# Reading a nanobody's interface with TnpV

The target was the TnpV protein from Bacillota.

Target sequence: MNNPNSPNLTYREIDGLLYPNLNISNKAKVDQQPLGRYGRMAMSYLRDNHPQRFQILLMQGILMETLHNAEQEALERMEQMTEQLLRLRPMPKTDDTLERTRHLNQIKSTAEELVLNDIVLKPR

Starting nanobody, numbered sequentially along the chain: EVQLVESGGGLVQPGGSLTLSCAASGSTDNILYMAWYRQAPGKKRELVAGINILGDAKYADSVKGRFTISRDNAKNSVYLQMNSLRAEDTAVYYCAVRHFLDSGKYHWGQGTLVTVSS

Predicted complex (target, then binder):
């Protein structure tokens, strides 16, 4: 249980910019963590394509929690889809490091396309 | 270089059911998404349902609970089970596919007409 009566202002970084962590959020600890790449993409998508929804979440004090949840879901799904895609298209049995790297990059790119379309770039 | 053949369209009464099928041939390696779109007279083409290579499905709000999309990766085929059909479902239904890393470009079938009328 924290005592917030002191002026202990912390900052978070989003897209290279520092933002003060304010005590207006219902989930202040989650809001203090910086968004990763998927969270920033979800934020930009929501702001640009669903601005009224973006403002509602912001005013309700749950925007950053919503974006962090989307990022966590995206990261978990990336791991799951990478595993599933590797079962469909196993690593080639070769000593050629370039061929193995190309295969992994294709798998990762495919998983990321699925995660972006299905989880990150959707209305919330 | 992929060819898509839709089938299963026709005339059906309101409340009825229909199954659309689409088979892909030619360049079928690495098909990431398969989808059904529809276009009613005087309207823009709209997504009905889509399904990725792993079997995860998405639906338009207007068809949720009534339509079910599925795919058979071995046959490179996608199906749309349409139940509880309504007059507003009347449209030409198009099969579409997208390959890996194909920057959002869909390949389209010729379409199959579904008419819901008493």
């Amino acid at each position: 249980m924290n005592n917030p009566n002191s002026p202990n202002l912390t900052y978070r970084e989003i897209d290279g910019l520092l933002y003060p962590n304010l005590n207006i959020s219902n989930k202040a600890k989650v809001d203090q963590q910086p968004l990763g790449r998927y969270g920033r993409m979800a934020m930009s998508y929501l702001r640009d394509n669903h601005p009224q929804r973006f403002q509602i979440l912001l005013m309700q004090g749950i925007l950053m929690e919503t974006l962090h949840n989307a990022e966590q879901e995206a990261l978990e799904r990336m791991e799951q889809m990478t595993e599933q895609l590797l079962r469909l298209r196993p690593m080639p049995k070769t000593d050629d490091t370039l061929e193995r790297t190309r295969h992994l990059n294709q798998i990762k790119s495919t998983a990321e396309e699925l995660v972006l379309n299905d989880i990150v770039l959707k209305p919330r | 270089e992929v060819q898509l053949v839709e089938s299963g369209g026709g005339l059906v009464q309101p409340g009825g059911s229909l199954t659309l099928s689409c088979a892909a041939s030619g360049s079928t390696d690495n098909i990431l998404y398969m989808a059904w779109y529809r276009q009613a007279p005087g309207k823009k083409r709209e997504l009905v349902a889509g399904i990725n290579i792993l079997g995860d499905a998405k639906y338009a709000d207007s068809v949720k609970g009534r339509f079910t999309i599925s795919r058979d990766n071995a046959k490179n085929s996608v199906y749309l089970q349409m139940n509880s059909l309504r007059a507003e479902d009347t449209a030409v239904y198009y099969c579409a596919v997208r390959h890996f890393l194909d920057s959002g470009k869909y390949h389209w079938g010729q379409g199959t007409l579904v008419t819901v009328s008493s």

Every structure and binding effect here is a model's prediction, plausible perhaps, but never measured.

## The CDR1 and CDR2 loops

The first mutant changed L to Y at position 54, in the binder's CDR2 loop, and was predicted to bind more weakly than the start. Tyrosine replaced a branched hydrocarbon with a larger ring tipped by a hydroxyl. Neither version could be placed reliably on the target, so no particular contact could be blamed. The start remained the working design.

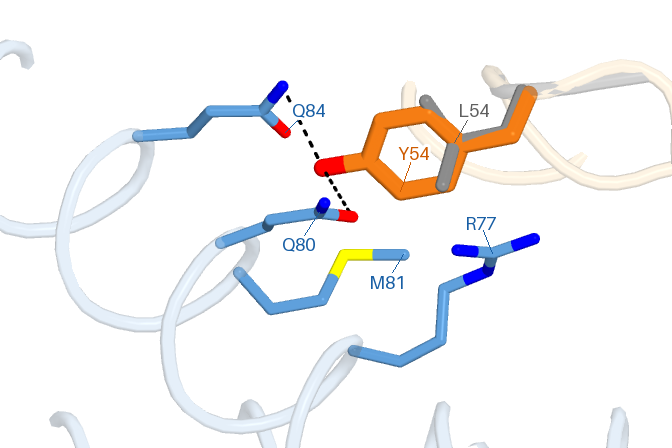
L to Y at position 54, with the old binder laid onto the new pose, the old side chain in gray, the new in orange, and target R77, Q80, M81 and Q84 in blue. Each close-up shows one of several predicted models, with close polar atoms joined by dashes; the discussion ignores those that don't recur across predictions.

In CDR1, Y to N at position 33 gave a predicted loss. Asparagine can still form hydrogen bonds, but it lacks tyrosine's reach and broad aromatic face. With both poses uncertain, it was unclear whether either feature mattered.

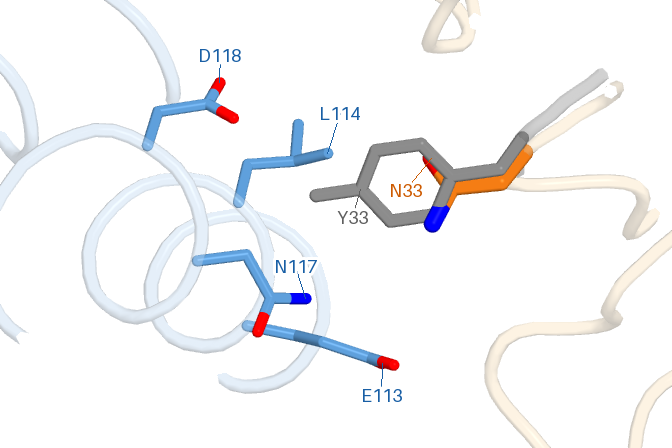
Y to N at position 33, with target E113, L114, N117 and D118.

Next door, L to Q at position 32 also weakened predicted binding. The substitution put a polar amide where CDR1 had an oily side chain. That may have removed useful hydrophobic surface, though there was no dependable pose to check the idea against.

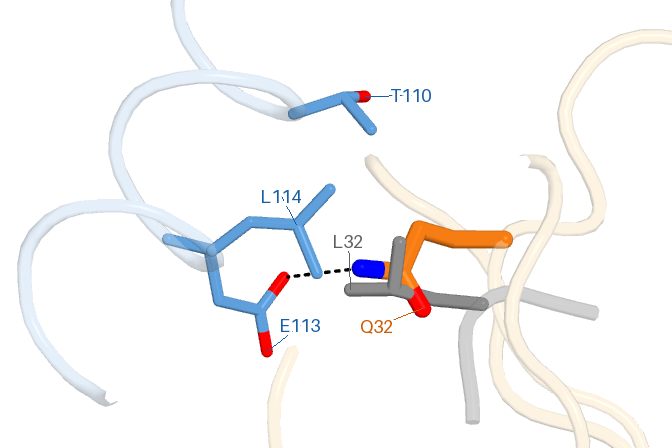
L to Q at position 32, shown with target T110, E113 and L114.

A mutant with K to Y at position 58, in CDR2, was predicted to bind more weakly. It gave up a flexible, positively charged side chain for a neutral ring. How the binder sat on the target stayed unresolved, as did the reason for the loss.

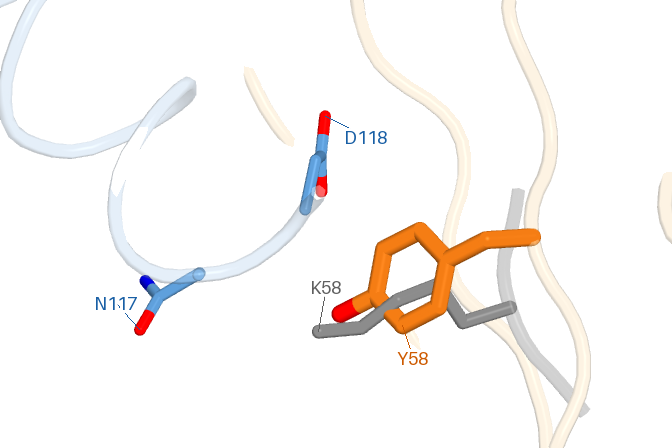
K to Y at position 58, with target N117 and D118.

Changing L to W at position 54 produced a predicted loss, again without a trustworthy pose. Both aromatic replacements had now fared worse than leucine, which suggested that this CDR2 position preferred a smaller, aliphatic side chain.

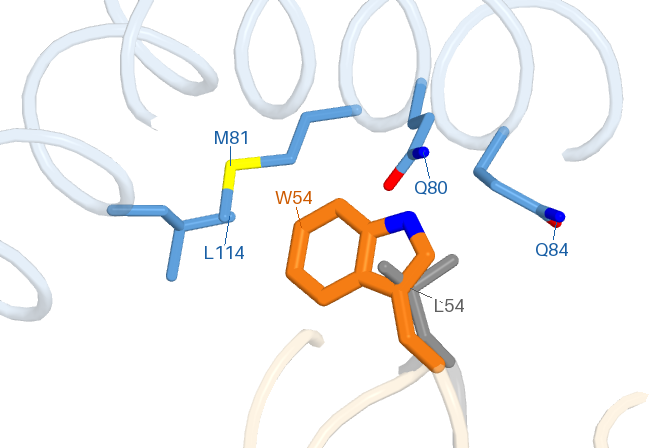
L to W at position 54, with the old binder overlaid on the new pose beside target Q80, M81, Q84 and L114.

With N to M at position 52, also in CDR2, the nanobody was expected to bind more weakly. Methionine is longer than asparagine and lacks its hydrogen-bonding amide, but the placement was too doubtful to link either difference to the result. The working design was still the starting sequence.

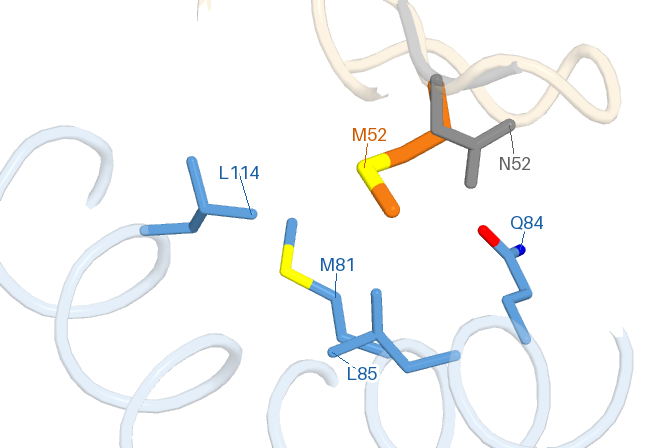
N to M at position 52, with the old binder superposed on the new pose and target M81, Q84, L85 and L114 drawn.

## Position 101 in CDR3

The next mutant changed L to N at position 101 and was predicted to bind far more tightly. Where the start had no convincing placement, this binder settled against a largely helical patch of TnpV, and its N101 made a backbone hydrogen bond with target E113.

A small polar side chain may be easier to accommodate beside a charged glutamate than leucine is, although one backbone bond hardly explains so large a gain. This mutant became the working design.

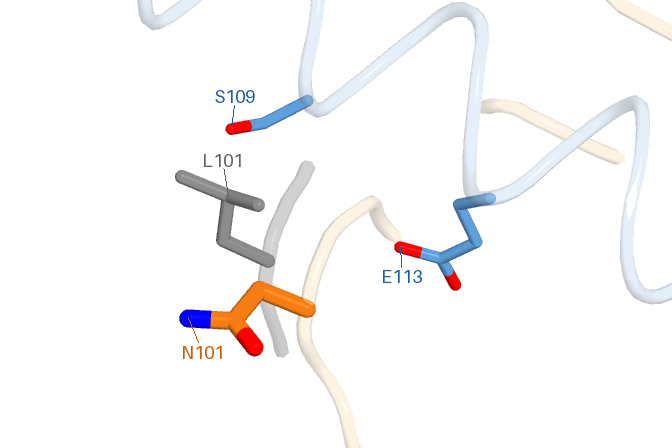
L to N at position 101, with target S109 and E113.

## Near target L88 and R89

In CDR1, D to Y at position 29 left predicted binding about the same. The aspartate had only grazed target R89, a loop residue, while the longer tyrosine formed a hydrogen bond with target Q106. A new hydrogen bond can be worth little when its partners must give up bonds to water, which may have been the case here. The working design kept D29.

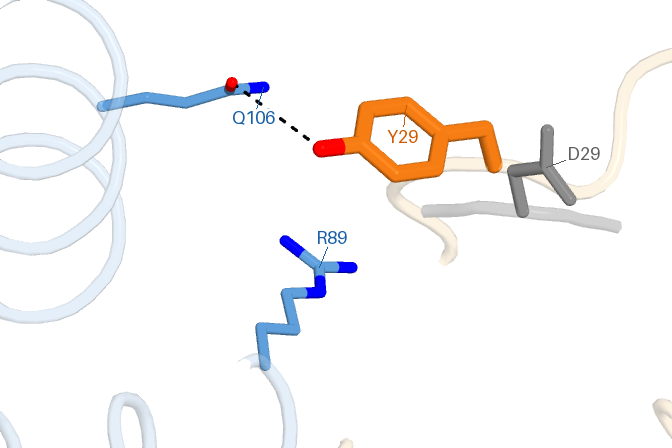
D to Y at position 29, with target R89 and Q106.

There was likewise no real predicted change from I to M at position 53, in CDR2. Isoleucine had rested against target L88, whereas methionine lay against target L85, and the binder's Y33 picked up a contact with target N117. Trading one leucine partner for another seemed to be an even hydrophobic exchange, and I53 stayed.

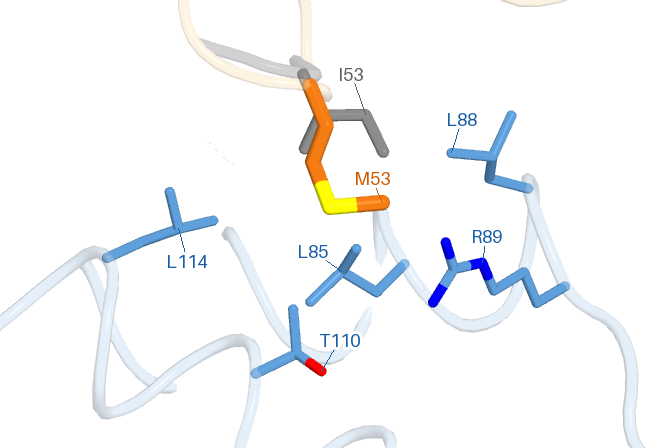
I to M at position 53, among target L85, L88, R89, T110 and L114.

## Around target D118 and R77

Substituting Y to F at position 33 caused a large predicted loss. In the working design, this CDR1 tyrosine pressed against target L114 and D118 and formed a hydrogen bond with D118. Phenylalanine kept the ring, yet the mutant no longer had a reliable pose. Because the two residues differ only by a hydroxyl, the result pointed to that group's bond with the aspartate as an important anchor.

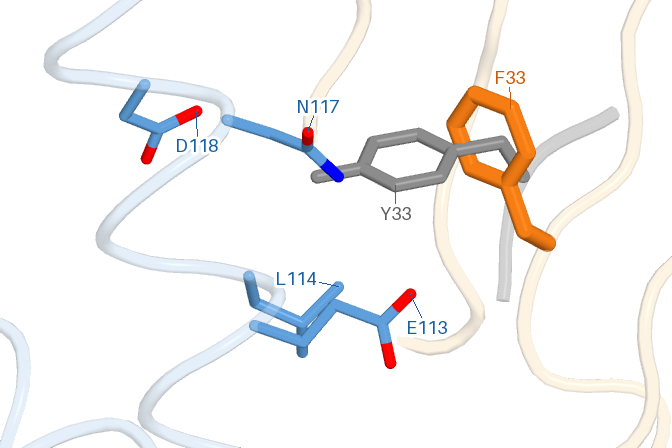
Y to F at position 33, with target E113, L114, N117 and D118.

The mutant with D to Q at position 56, in CDR2, was predicted to bind much more weakly. The aspartate had formed a salt bridge with target R77, and with glutamine the binder's placement became uncertain. Glutamine is polar but neutral, so the likely cost was the charge pairing, perhaps compounded by its extra length.

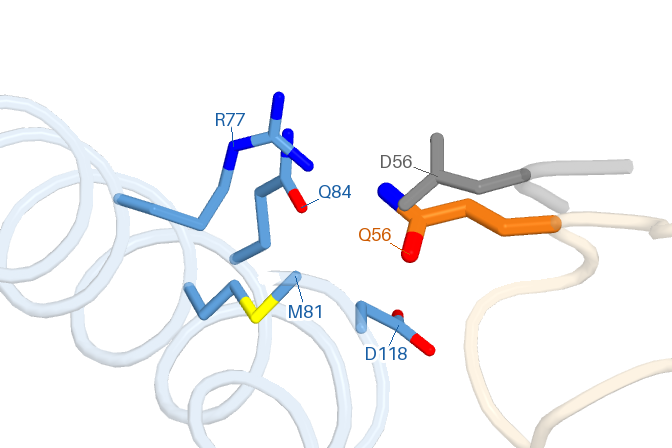
D to Q at position 56, with target R77, M81, Q84 and D118.

Predicted binding fell steeply with Y to I at position 33. Isoleucine offered neither the flat ring that had covered target L114 nor a hydroxyl for target D118, and no clear pose emerged. As with phenylalanine, hydrophobic bulk alone appeared insufficient at this spot in CDR1.

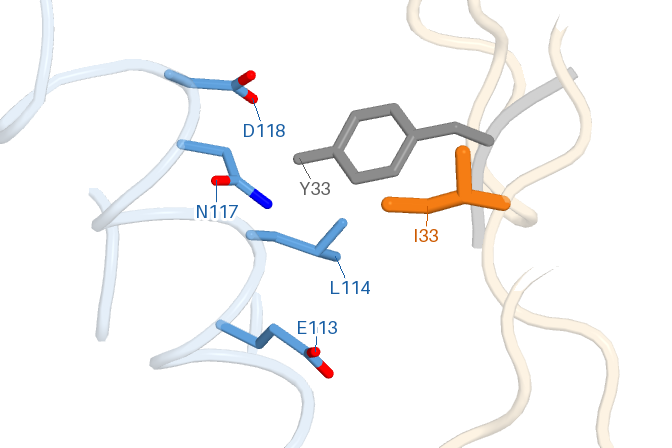
Y to I at position 33, alongside target E113, L114, N117 and D118.

A charge reversal in CDR2, K to E at position 58, brought a large predicted loss. The lysine had made no consistent contact with the target, so direct contacts did not explain why the pose became unreliable. An added negative charge might be unwelcome near acidic target D118. Neutral tyrosine had also fared worse here in the starting sequence, so the positive charge itself may have helped.

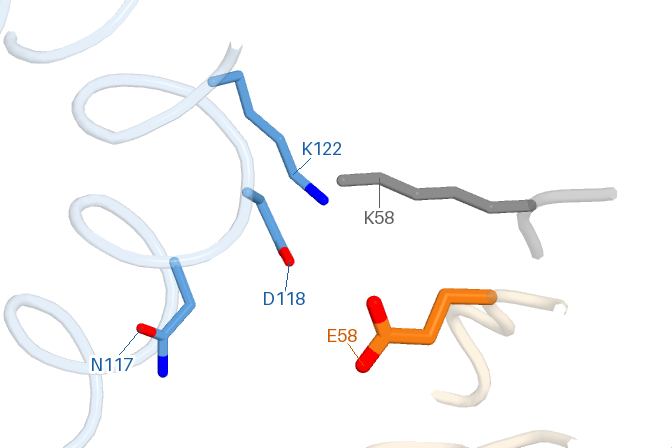
K to E at position 58, with target N117, D118 and K122.

After N to Q at position 52, the nanobody was predicted to bind far more weakly. This CDR2 asparagine had nestled against target L114 and hydrogen-bonded to target D118, sharing both partners with the binder's Y33. Glutamine carries the same amide one carbon farther out, yet it left the complex poorly defined. Together with the earlier methionine result, this suggested a site suited to a short side chain. The working design still carried only the substitution at position 101.

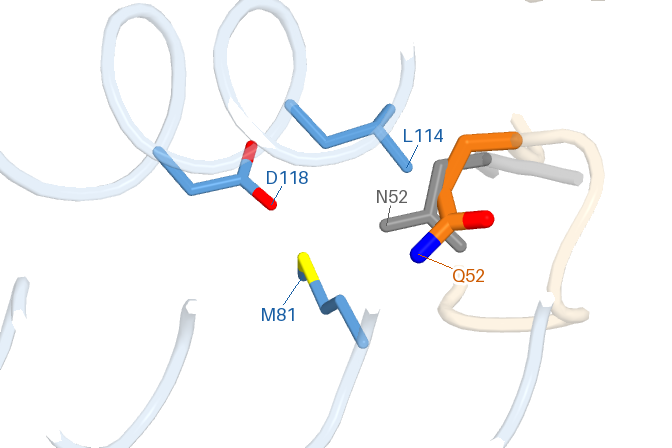
N to Q at position 52, with target M81, L114 and D118.

## CDR3 along target S109 to E113

Changing N to Y at position 101 led to a sharp predicted loss. Asparagine had made the backbone hydrogen bond with target E113, while the tyrosine mutant could not be positioned with any certainty. Leucine and tyrosine are both bulkier and more hydrophobic than asparagine, so the loop may have needed something compact and polar to sit against the helix. N101 was retained.

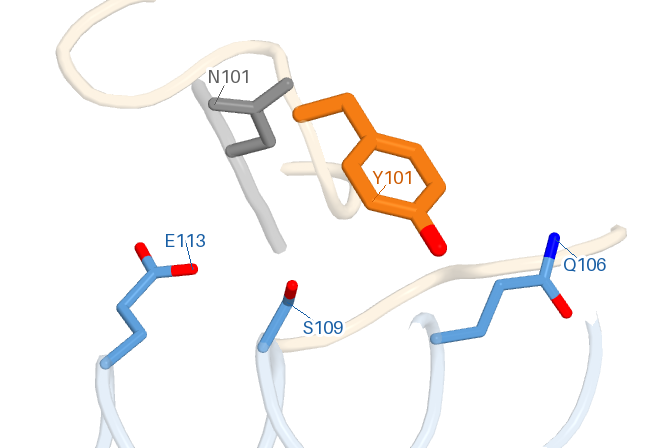
N to Y at position 101, with target Q106, S109 and E113.

One residue earlier in CDR3, the mutant with F to R at position 100 was predicted to bind more tightly. Phenylalanine had lain across target S109, T110 and E113, a polar surface with which its ring could form no ordinary hydrogen bonds. Arginine stayed in contact with T110 and hydrogen-bonded to both S109 and T110.

Its long stem can supply packing while its tip donates hydrogen bonds, which probably made it the better match for serine and threonine. The substitution joined N101 in the working design.

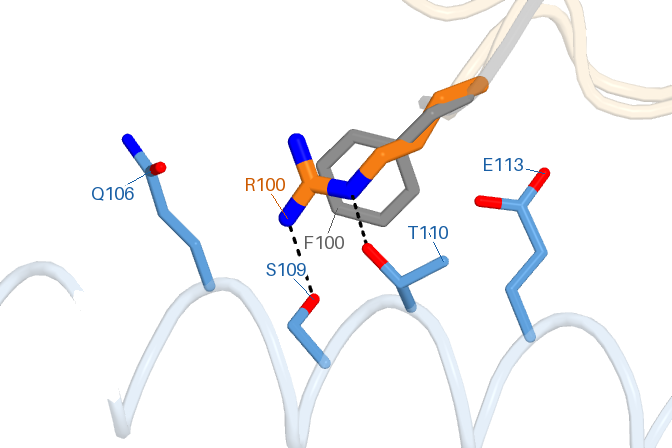
F to R at position 100, with target Q106, S109, T110 and E113.

## CDR1 against target L114

For L to R at position 32, the prediction was much weaker binding. Leucine had fitted against target E113 and L114, and with arginine there was no longer a credible pose. Although the glutamate offered a possible charge partner, hydrophobic contact seemed to matter more, in keeping with the earlier loss from glutamine at this position. L32 stayed.

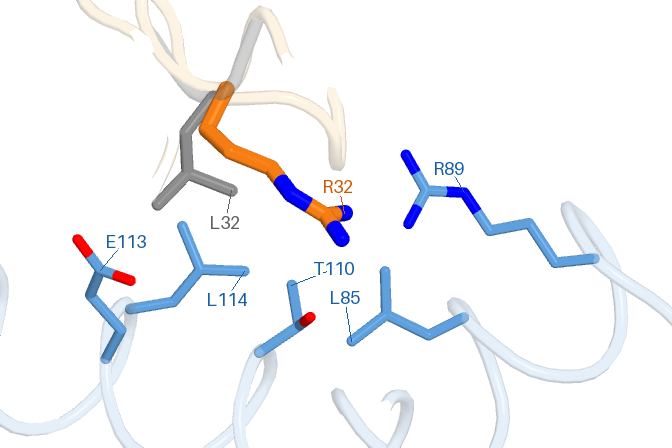
L to R at position 32, with the mutant laid onto the earlier design's pose near target L85, R89, T110, E113 and L114.

A large predicted loss also followed Y to R at position 33. Tyrosine's packing against target L114 and D118, and its hydrogen bond to D118, gave way to a glancing contact with that aspartate. Elsewhere, binder L32 gained contact with target T110 and binder R100 with target Q106, but these evidently did not compensate. Opposite charges did not produce a salt bridge here, perhaps because arginine could not adopt a suitable geometry. The working design kept Y33.

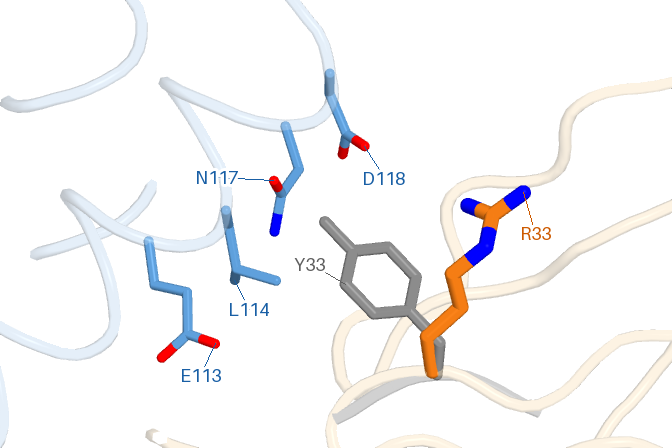
Y to R at position 33, shown with target E113, L114, N117 and D118.

## The interface as a whole

The best design combined L to N at position 101 with F to R at position 100. It was predicted to bind far more tightly than the start, with moderate confidence in the modelled interface.

Final sequence: EVQLVESGGGLVQPGGSLTLSCAASGSTDNILYMAWYRQAPGKKRELVAGINILGDAKYADSVKGRFTISRDNAKNSVYLQMNSLRAEDTAVYYCAVRHRNDSGKYHWGQGTLVTVSS

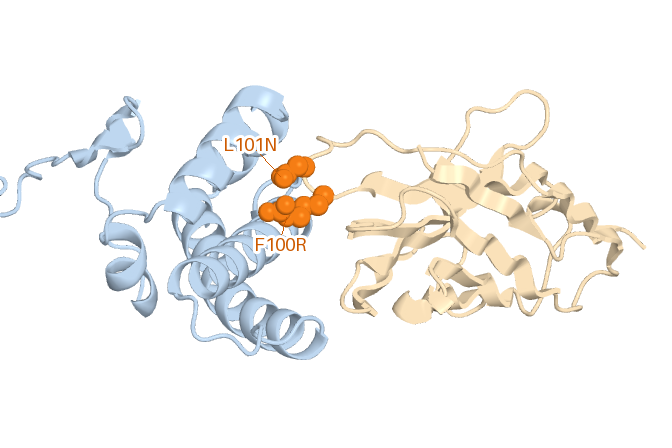
The whole final complex, with the target in pale blue, the binder in pale orange, and the substituted side chains R100 and N101 as orange spheres.

The predictions favored a binder that met target L114 and D118 with both packing and hydrogen bonds. That meant tyrosine at binder position 33, with its hydroxyl intact, and a short asparagine at 52. Around this pair, they favored leucine at 32 against target E113 and L114, and a negatively charged aspartate at 56 to pair with target R77.

CDR2 also supplied aliphatic packing. In the final model, binder L54 touched target M81, Q84, L85 and L114, while binder I53 met target L88 and could be exchanged for methionine with little effect. In CDR1, position 29 tolerated tyrosine, and N30 hydrogen-bonded to target R89, though its importance was never tested. For CDR3, the predictions preferred polar residues: a compact asparagine at 101 beside target E113, and arginine at 100 reaching target S109 and T110.

The changes to avoid in the binder, by these predictions, were aromatic bulk at 54 or 101, longer side chains at 52, polar or charged ones at 32, and giving up Y33, D56 or K58. Even conservative substitutions were costly around target D118, where removing one hydroxyl or adding one carbon was enough for a large predicted loss.